# Nanobody design against a Pseudonocardia DUF2267 protein

The target was a DUF2267 domain-containing protein from Pseudonocardia sp.

Target sequence: MDYQDFLKTVQQVAGNPGGHQIEHVACFTLQTLARRISKGETEDLAPRLPEELRSCIEYAGPPEKFDLDDFLQRLQEHLGVDRRVAEKVAKGTFAALWRAGTKEYTDMRAELPEDFQPLLDEAIGVTS

Starting nanobody (VHH), numbered sequentially: EVQLVESGGGLVQAGGSLRLSCVASGITLKGRWMAWYRQPPGNERDWVATIHGRLRFYADSVKGRFTVSRDNAKNTLYLQMNSLEPEDTATYYCWDFNGQIWGQGTLVTVSS

All structures and binding effects described here are computed predictions, not measurements.

## The CDRs and the target's helical surface

W33Y/H52I/F97E, with a mutation in each CDR, was predicted to strengthen binding and became the current lead. The starting nanobody had no reliable placement on the target, but this variant did. In CDR1, Tyr33 hydrogen-bonded to the target's His24 and His78 and packed against Phe28, Gln31 and His78. In CDR2, Ile52 lay on the target's Cys27 and Ser55. In CDR3, Glu97 formed a salt bridge and a backbone hydrogen bond with the target's Arg35, hydrogen-bonded to Gln31 and touched Phe28. Each new residue looked suited to its neighbors, though their contributions could not be separated.

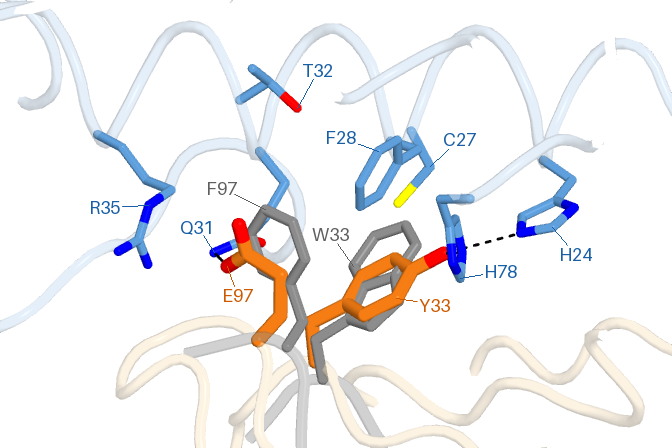
W33Y and F97E near the target's His24, Phe28, Gln31, Arg35 and His78, with old side chains in gray, new ones in orange and target residues in blue. Throughout, dashed lines are the polar contacts of just the one model drawn; only those that persist from model to model count as bonds in the text.

F57W/N98A was expected to enhance affinity and replaced the lead. In CDR2, Phe57 had rested on the target's Glu23, His24 and Cys27. The larger Trp57, whose ring can donate a hydrogen bond, kept this packing, reached Gln21 and hydrogen-bonded to Gln21 and Glu23. In CDR3, Ala98 retained the backbone hydrogen bond to the target's Arg35 but gave up Asn98's contacts with Gln31 and Tyr59. Framework Trp47 also left the target's His78. The tryptophan's wider reach plausibly outweighed these losses.

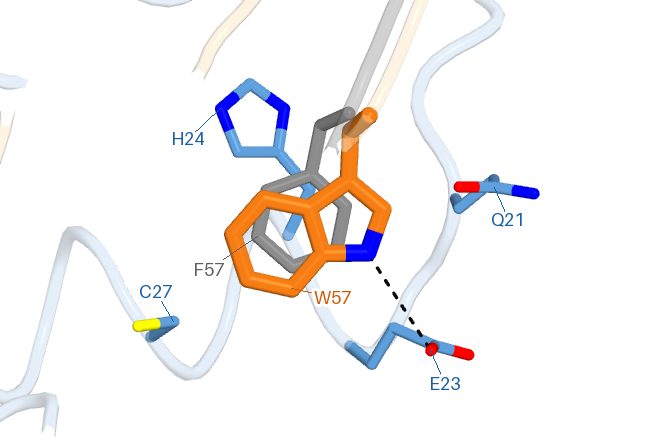
F57W beside the target's Gln21, Glu23, His24 and Cys27.

Y33D/Q100F was predicted to impair binding severely and was dropped. No convincing complex emerged. Aspartate lacks both the ring that Tyr33 laid against the target's Phe28 and the length that took it to His24 and His78. Gln100 in CDR3 had only grazed the target's Arg35, so the loss of tyrosine seemed the likelier cause.

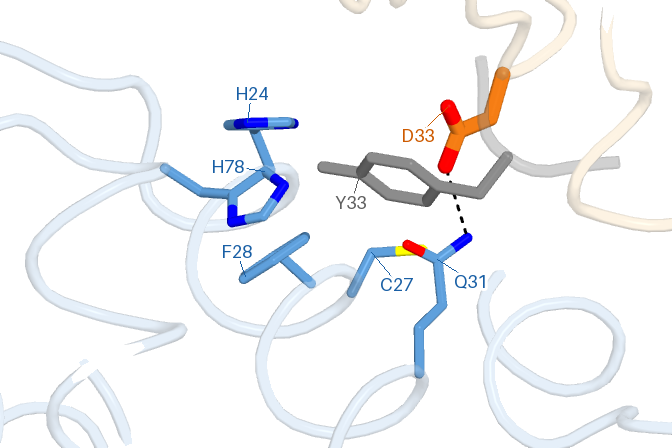
Y33D among the target's His24, Phe28, Gln31 and His78.

## CDR1 and CDR2 around target Cys27 and Tyr59

G31Q/Y33F/I52L was expected to reduce affinity, and the lead stayed as it was. The binder's new Gln31 in CDR1 packed on the target's Tyr59, which glycine had only brushed. Phe33 still lay against the target's Phe28 and Gln31 but, with no hydroxyl, lost its links to His24 and His78. Leu52 kept the target's Ser55 and Cys56 while losing Cys27. Hydrogen bonds from the binder's Trp57 to Gln21 and from its Glu97 to the target's Gln31 also disappeared. The added packing apparently did not make up for these losses.

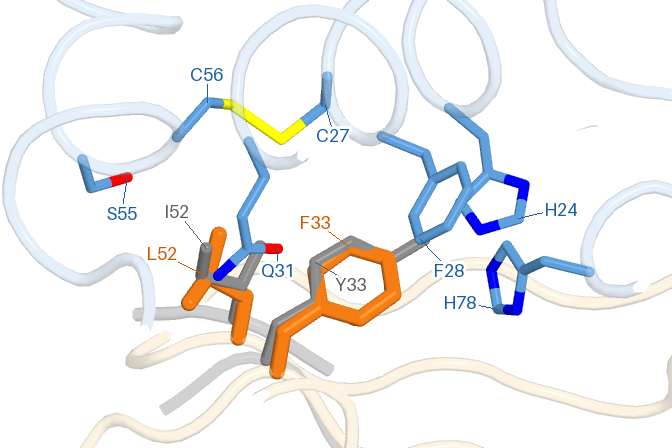
Y33F and I52L with the target's His24, Phe28, Ser55, Cys56 and His78.

The CDR2 pair I52T/L55K was predicted to destabilize the complex greatly and was not kept. The variant had no dependable pose. Ile52 had packed on the target's Cys27, Ser55 and Cys56, while the binder's Leu55 skimmed those residues and Glu52. A smaller, polar threonine and a charged lysine may have been poor matches for this largely uncharged patch.

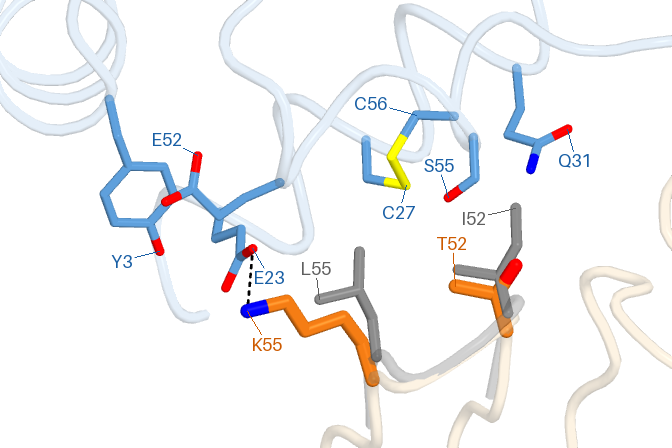
L55K and I52T near the target's Cys27, Glu52, Ser55 and Cys56.

On its own, G31D was predicted to improve binding, and it was carried forward. Asp31 packed against the target's Tyr59, where glycine had made only a glancing contact. No salt bridge or hydrogen bond appeared. A short side chain may have filled a gap at the edge of the interface, and replacing glycine may also have steadied CDR1.

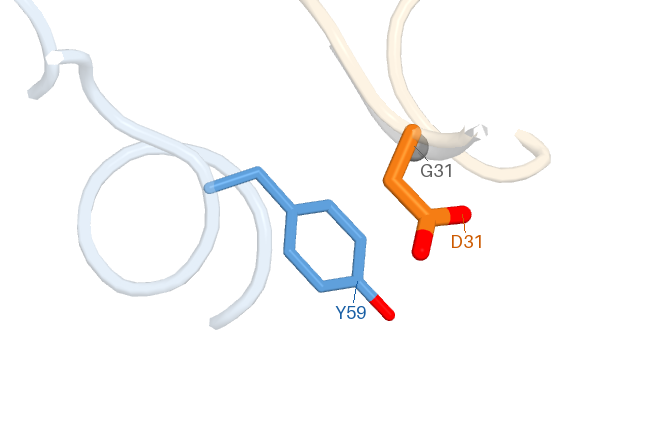
G31D next to the target's Tyr59.

L55M/W57K/E97D was expected to reduce affinity sharply, so it was set aside. It could not be placed reliably on the target. Lysine removed the broad ring with which Trp57 had covered the target's Gln21, Glu23, His24 and Cys27. Aspartate kept the charge of Glu97 but, being a carbon shorter, may not have reached the target's Gln31 and Arg35. Either seemed more disruptive than replacing the lightly engaged Leu55 with methionine.

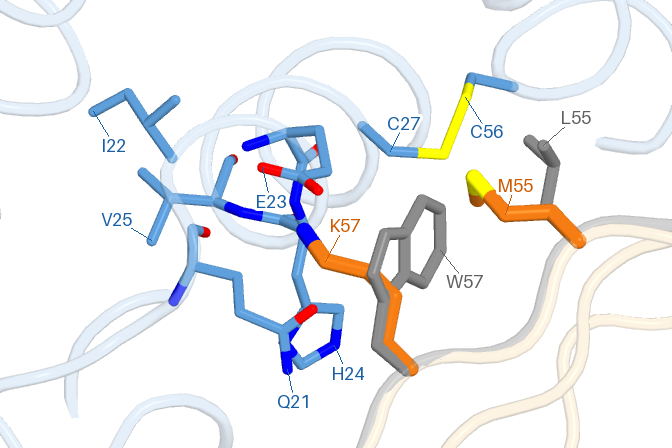
W57K and L55M, laid onto the earlier design's pose, with the target's Gln21, Glu23, His24, Cys27 and Cys56.

Y33F/G53V was predicted to weaken binding greatly, leaving the current lead in place. Phe33 packed on the target's Cys27, Phe28 and Gln31 but again lost the hydrogen bonds to His24 and His78. In CDR2, Val53 pressed on the target's Tyr59, which Gly53 had hardly reached. The binder's Glu97 gained a hydrogen bond to the backbone of the target's Gly61, and its Trp102 met His78. These additions did not compensate, perhaps because the hydroxyl mattered more or because valine strained a loop shaped around glycine.

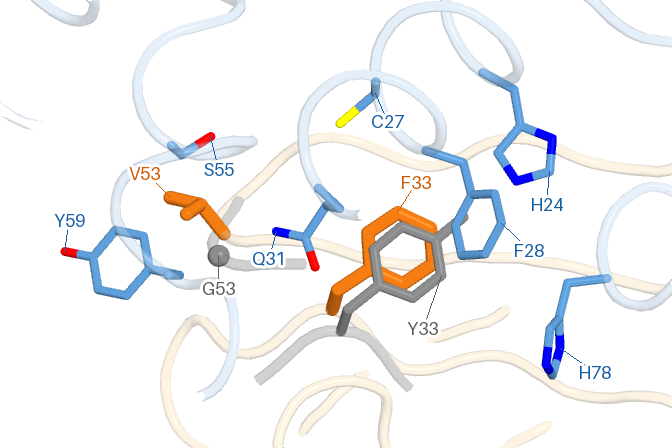
Y33F and G53V with the target's His24, Cys27, Phe28, Tyr59 and His78.

A large loss of affinity was expected from D31M, which was discarded. Met31 packed on the target's Tyr59 just as aspartate had, while the binder's Trp47 and Ile52 picked up contacts with the target's His78 and Ser55. The contacts did not explain the result. As a single mutation, it suggested that touching Tyr59 was not enough and that aspartate's small size or charge mattered.

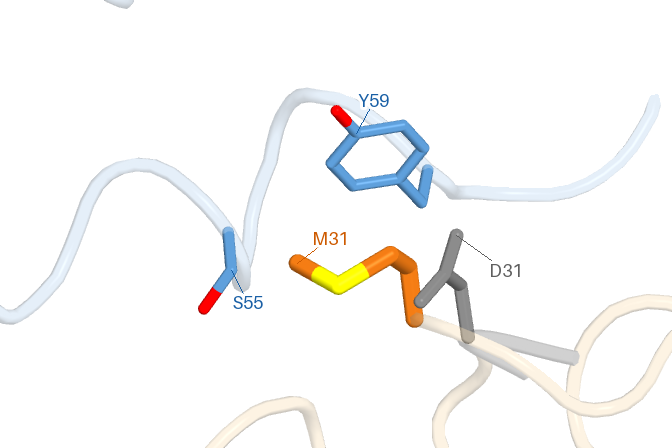
D31M beside the target's Ser55 and Tyr59.

## CDR3 and the target's charged residues

G99Y/Q100R was predicted to stabilize the complex and became the current lead. Neither original residue had held a lasting contact with the target in the preceding lead, and Tyr99 made none either. Arg100 formed a salt bridge with the target's Glu77 and packed against Arg74, despite their shared positive charge. The binder's Ile52 also regained the target's Cys56. The salt bridge was the most visible explanation, although Tyr99 could have contributed by shaping the loop.

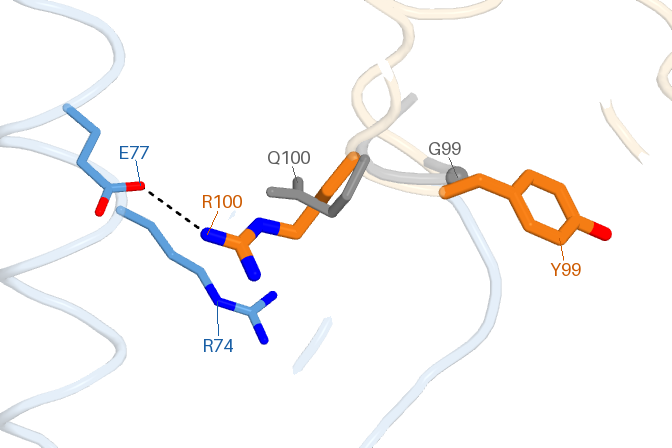
Q100R and G99Y near the target's Arg74 and Glu77.

W57H/E97Q was predicted to impair binding substantially and went no further. His57 hydrogen-bonded to the target's Glu23 and packed on Glu23 and His24, but the smaller ring missed Gln21 and Cys27. Neutral Gln97 touched only the target's Phe28, losing the salt bridge and hydrogen bonds that glutamate had made around Arg35 and Gln31. The binder's Asp31, Tyr37 and Ile52 lost contacts too, while Trp47 gained one with the target's His78. Ring area at position 57 and charge at 97 may both have mattered.

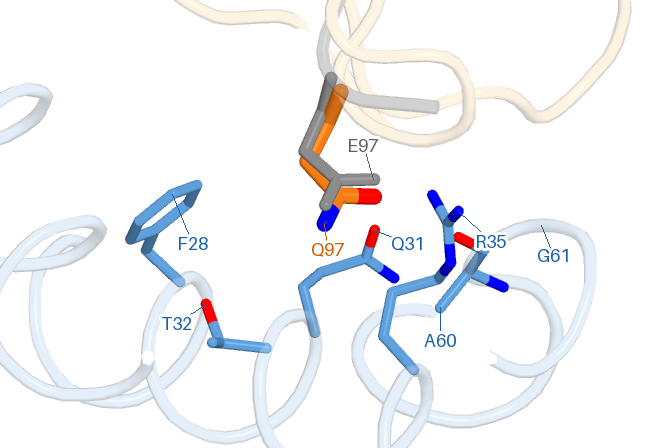
E97Q with the target's Phe28, Gln31 and Arg35.

## The surface around target His24 and His78

T50L/W95F was expected to reduce affinity greatly and was not adopted. No credible pose remained. Thr50 in CDR2 had packed on and hydrogen-bonded to the target's His24, and leucine is bulkier and has no hydroxyl. Trp95, at the base of CDR3, had lain against the target's Phe28 and His78, a space that phenylalanine would probably fill less well.

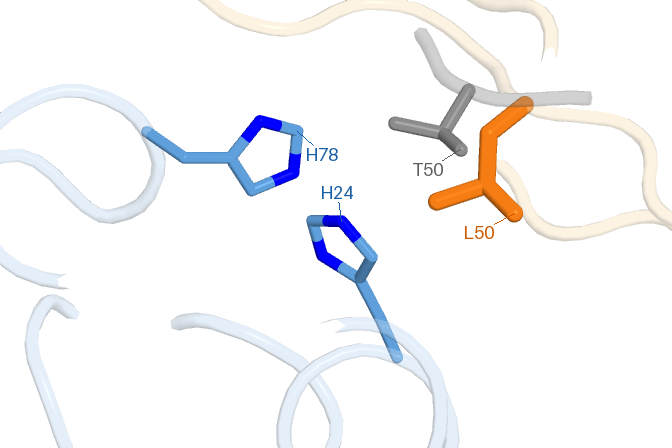
T50L beside the target's His24 and His78.

With Y33Q/A35L, the complex was predicted to be strongly destabilized, and the lead was retained. The binding mode became uncertain. Glutamine can form hydrogen bonds but cannot reproduce the flat ring that Tyr33 set against the target's Phe28 and His78. The binder's Ala35 in CDR1 had been in light contact with the target's His78, so leucine may also have crowded the site.

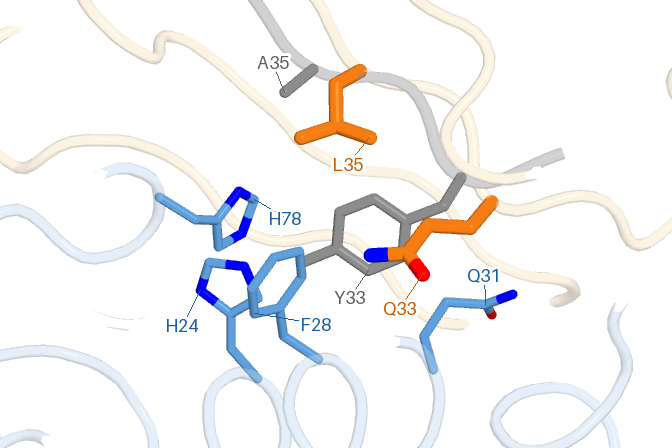
Y33Q and A35L among the target's His24, Phe28, Gln31 and His78.

D31F/Y33S was predicted to weaken binding drastically and was abandoned. It yielded no trustworthy complex. Serine kept a hydroxyl at position 33, but probably held it too close to the backbone to reach the target's His24 and His78, and it offered no ring. Phe31 also replaced the aspartate beside the target's Tyr59 with a large hydrophobic group, a kind of change already disfavored with methionine.

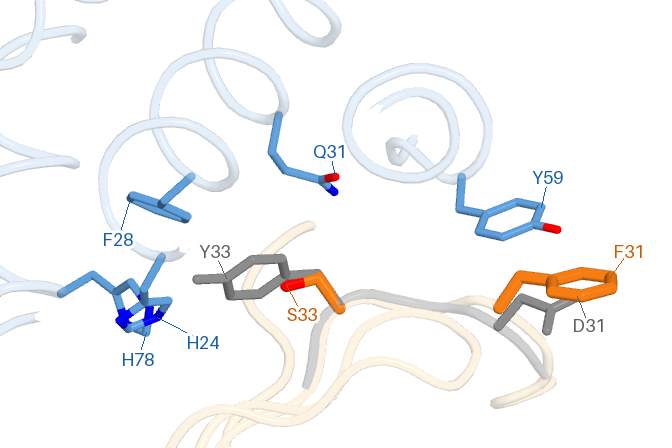
Y33S and D31F, laid onto the earlier design's pose, with the target's His24, Phe28, Tyr59 and His78.

A35P/L55R/A98R was expected to lower affinity steeply, and none of its mutations was kept. The nanobody had no well-defined position on the target. Ala98 had made a backbone hydrogen bond with the target's Arg35, so arginine there risked charge repulsion. Proline could have distorted the strand at the binder's position 35, near the target's His78. Arg55, like the earlier lysine, put a charge where leucine had skimmed the target's Cys27 and Cys56. Any of these could have been responsible.

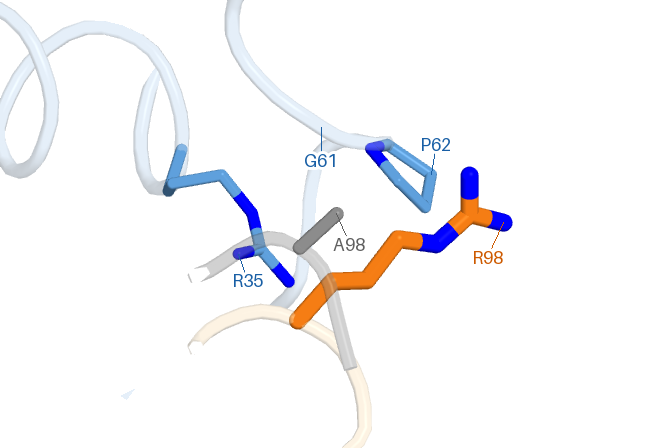
A98R, laid onto the earlier design's pose, near the target's Arg35, Gly61 and Pro62.

For T50L/G53A, binding was predicted to be greatly impaired, so the current lead stood. The pose was again unreliable. Leucine removed the hydroxyl through which Thr50 could bond to the target's His24, and alanine added a methyl group where Gly53 had just grazed the target's Tyr59. Both positions had been changed in earlier variants with poor predictions, but never alone, so the cause remained unresolved.

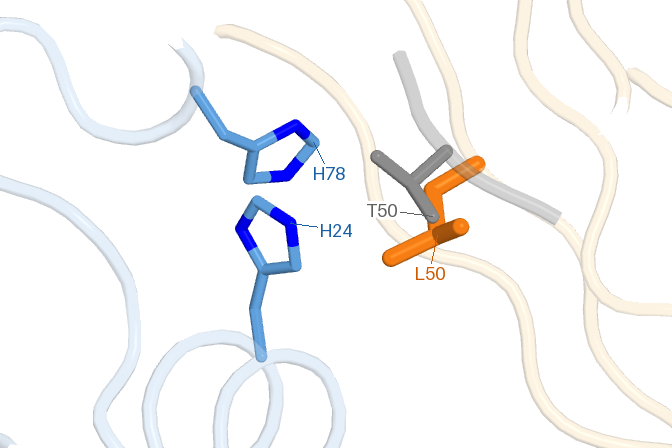
T50L with the target's His24 and His78.

## CDR1 and CDR2 across the central interface

Y33I/I52V/A98T was predicted to destabilize the complex severely and was passed over. No firm placement was found. Isoleucine offered neither Tyr33's ring nor its hydrogen bonds to the target's histidines. Valine shortened the side chain with which Ile52 had packed on the target's Cys56 and Tyr59. Thr98 could in principle have preserved the backbone bond to the target's Arg35, making it the least obvious cause.

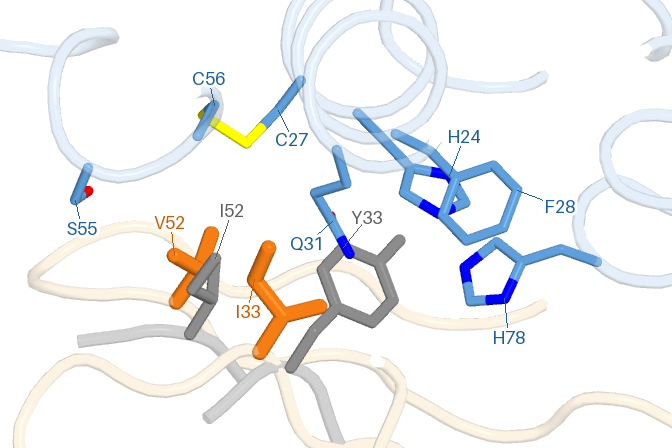
Y33I and I52V near the target's His24, Phe28, Cys56 and His78.

A35S/T50M/I52W was expected to cut affinity markedly, and the lead was unchanged. This variant also lacked a dependable pose. Methionine could not replace Thr50's hydrogen bond to the target's His24, and tryptophan was probably too bulky for Ile52's place against the target's Cys56 and Tyr59. Serine at the binder's position 35, close to the target's His78, was a milder change whose effect could not be judged separately.

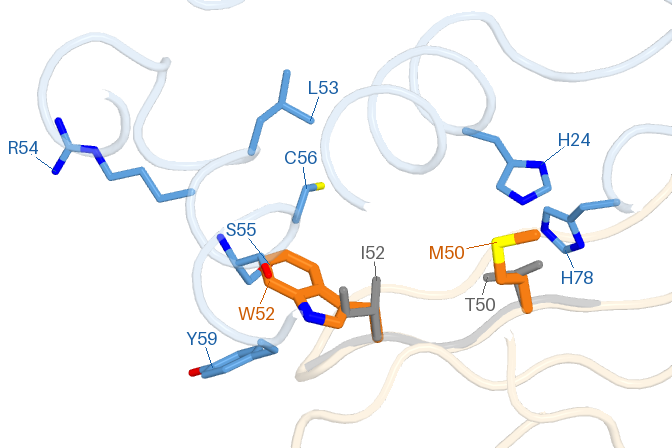
I52W and T50M, laid onto the earlier design's pose, with the target's His24, Cys56, Tyr59 and His78.

Y33F/R56T was predicted to weaken binding by a wide margin and was not carried forward. Phe33 stayed on the target's Phe28 and Gln31 but lost its contacts with His24 and His78. The binder's position 56 in CDR2 had no persistent target contact as either arginine or threonine. An indirect effect there remained possible, but every variant with Y33F had lost the histidine hydrogen bonds and fared worse, pointing to the tyrosine hydroxyl.

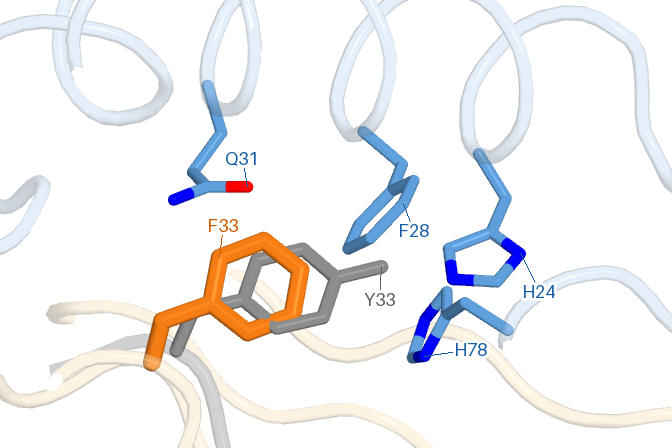
Y33F among the target's His24, Phe28, Gln31 and His78.

## The complex as a whole

The best design carried G31D/W33Y/H52I/F57W/F97E/N98A/G99Y/Q100R. It was predicted to bind far more strongly than the starting nanobody, with a confidently modelled interface.

Final sequence: EVQLVESGGGLVQAGGSLRLSCVASGITLKDRYMAWYRQPPGNERDWVATIIGRLRWYADSVKGRFTVSRDNAKNTLYLQMNSLEPEDTATYYCWDEAYRIWGQGTLVTVSS

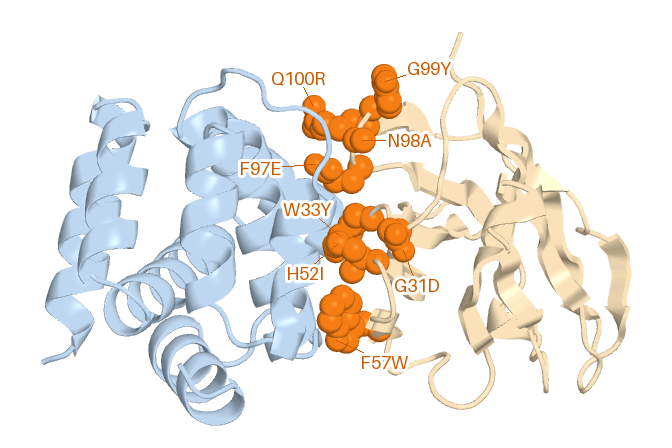
The final complex, with the target in pale blue, the binder in pale orange and side chains that differ from the start as orange spheres.

## What the target wants from a binder

The predictions favored aromatic packing combined with hydrogen bonding around the target's His24, Phe28 and His78. The binder's Tyr33 supplied both, and every variant that replaced it fared worse. Its neighbors in the binder completed the patch: Thr50 bonded to His24, Trp95 packed on Phe28 and His78, framework Tyr37 bonded to His78, and framework Trp47 lay on His20 and His24.

Around this center, the favored binder residues were a broad tryptophan at 57 over the target's Gln21, Glu23, His24 and Cys27, a medium-sized isoleucine at 52 against Cys56 and Tyr59, and a short aspartate at 31 beside Tyr59. CDR3 matched the target's charges, with Glu97 reaching Arg35 and Gln31, Ala98 bonding to Arg35 through the backbone, and Arg100 pairing with Glu77.

The predictions disfavored losing the ring or hydroxyl at binder position 33, large hydrophobic residues at 31 or 50, a shorter or neutral residue at 97, a smaller side chain at 57, positive charge at 55 or 98, and replacing the small Ala35 or Gly53. Only position 31 was varied alone, so the other preferences were inferred from combined mutations and their contacts.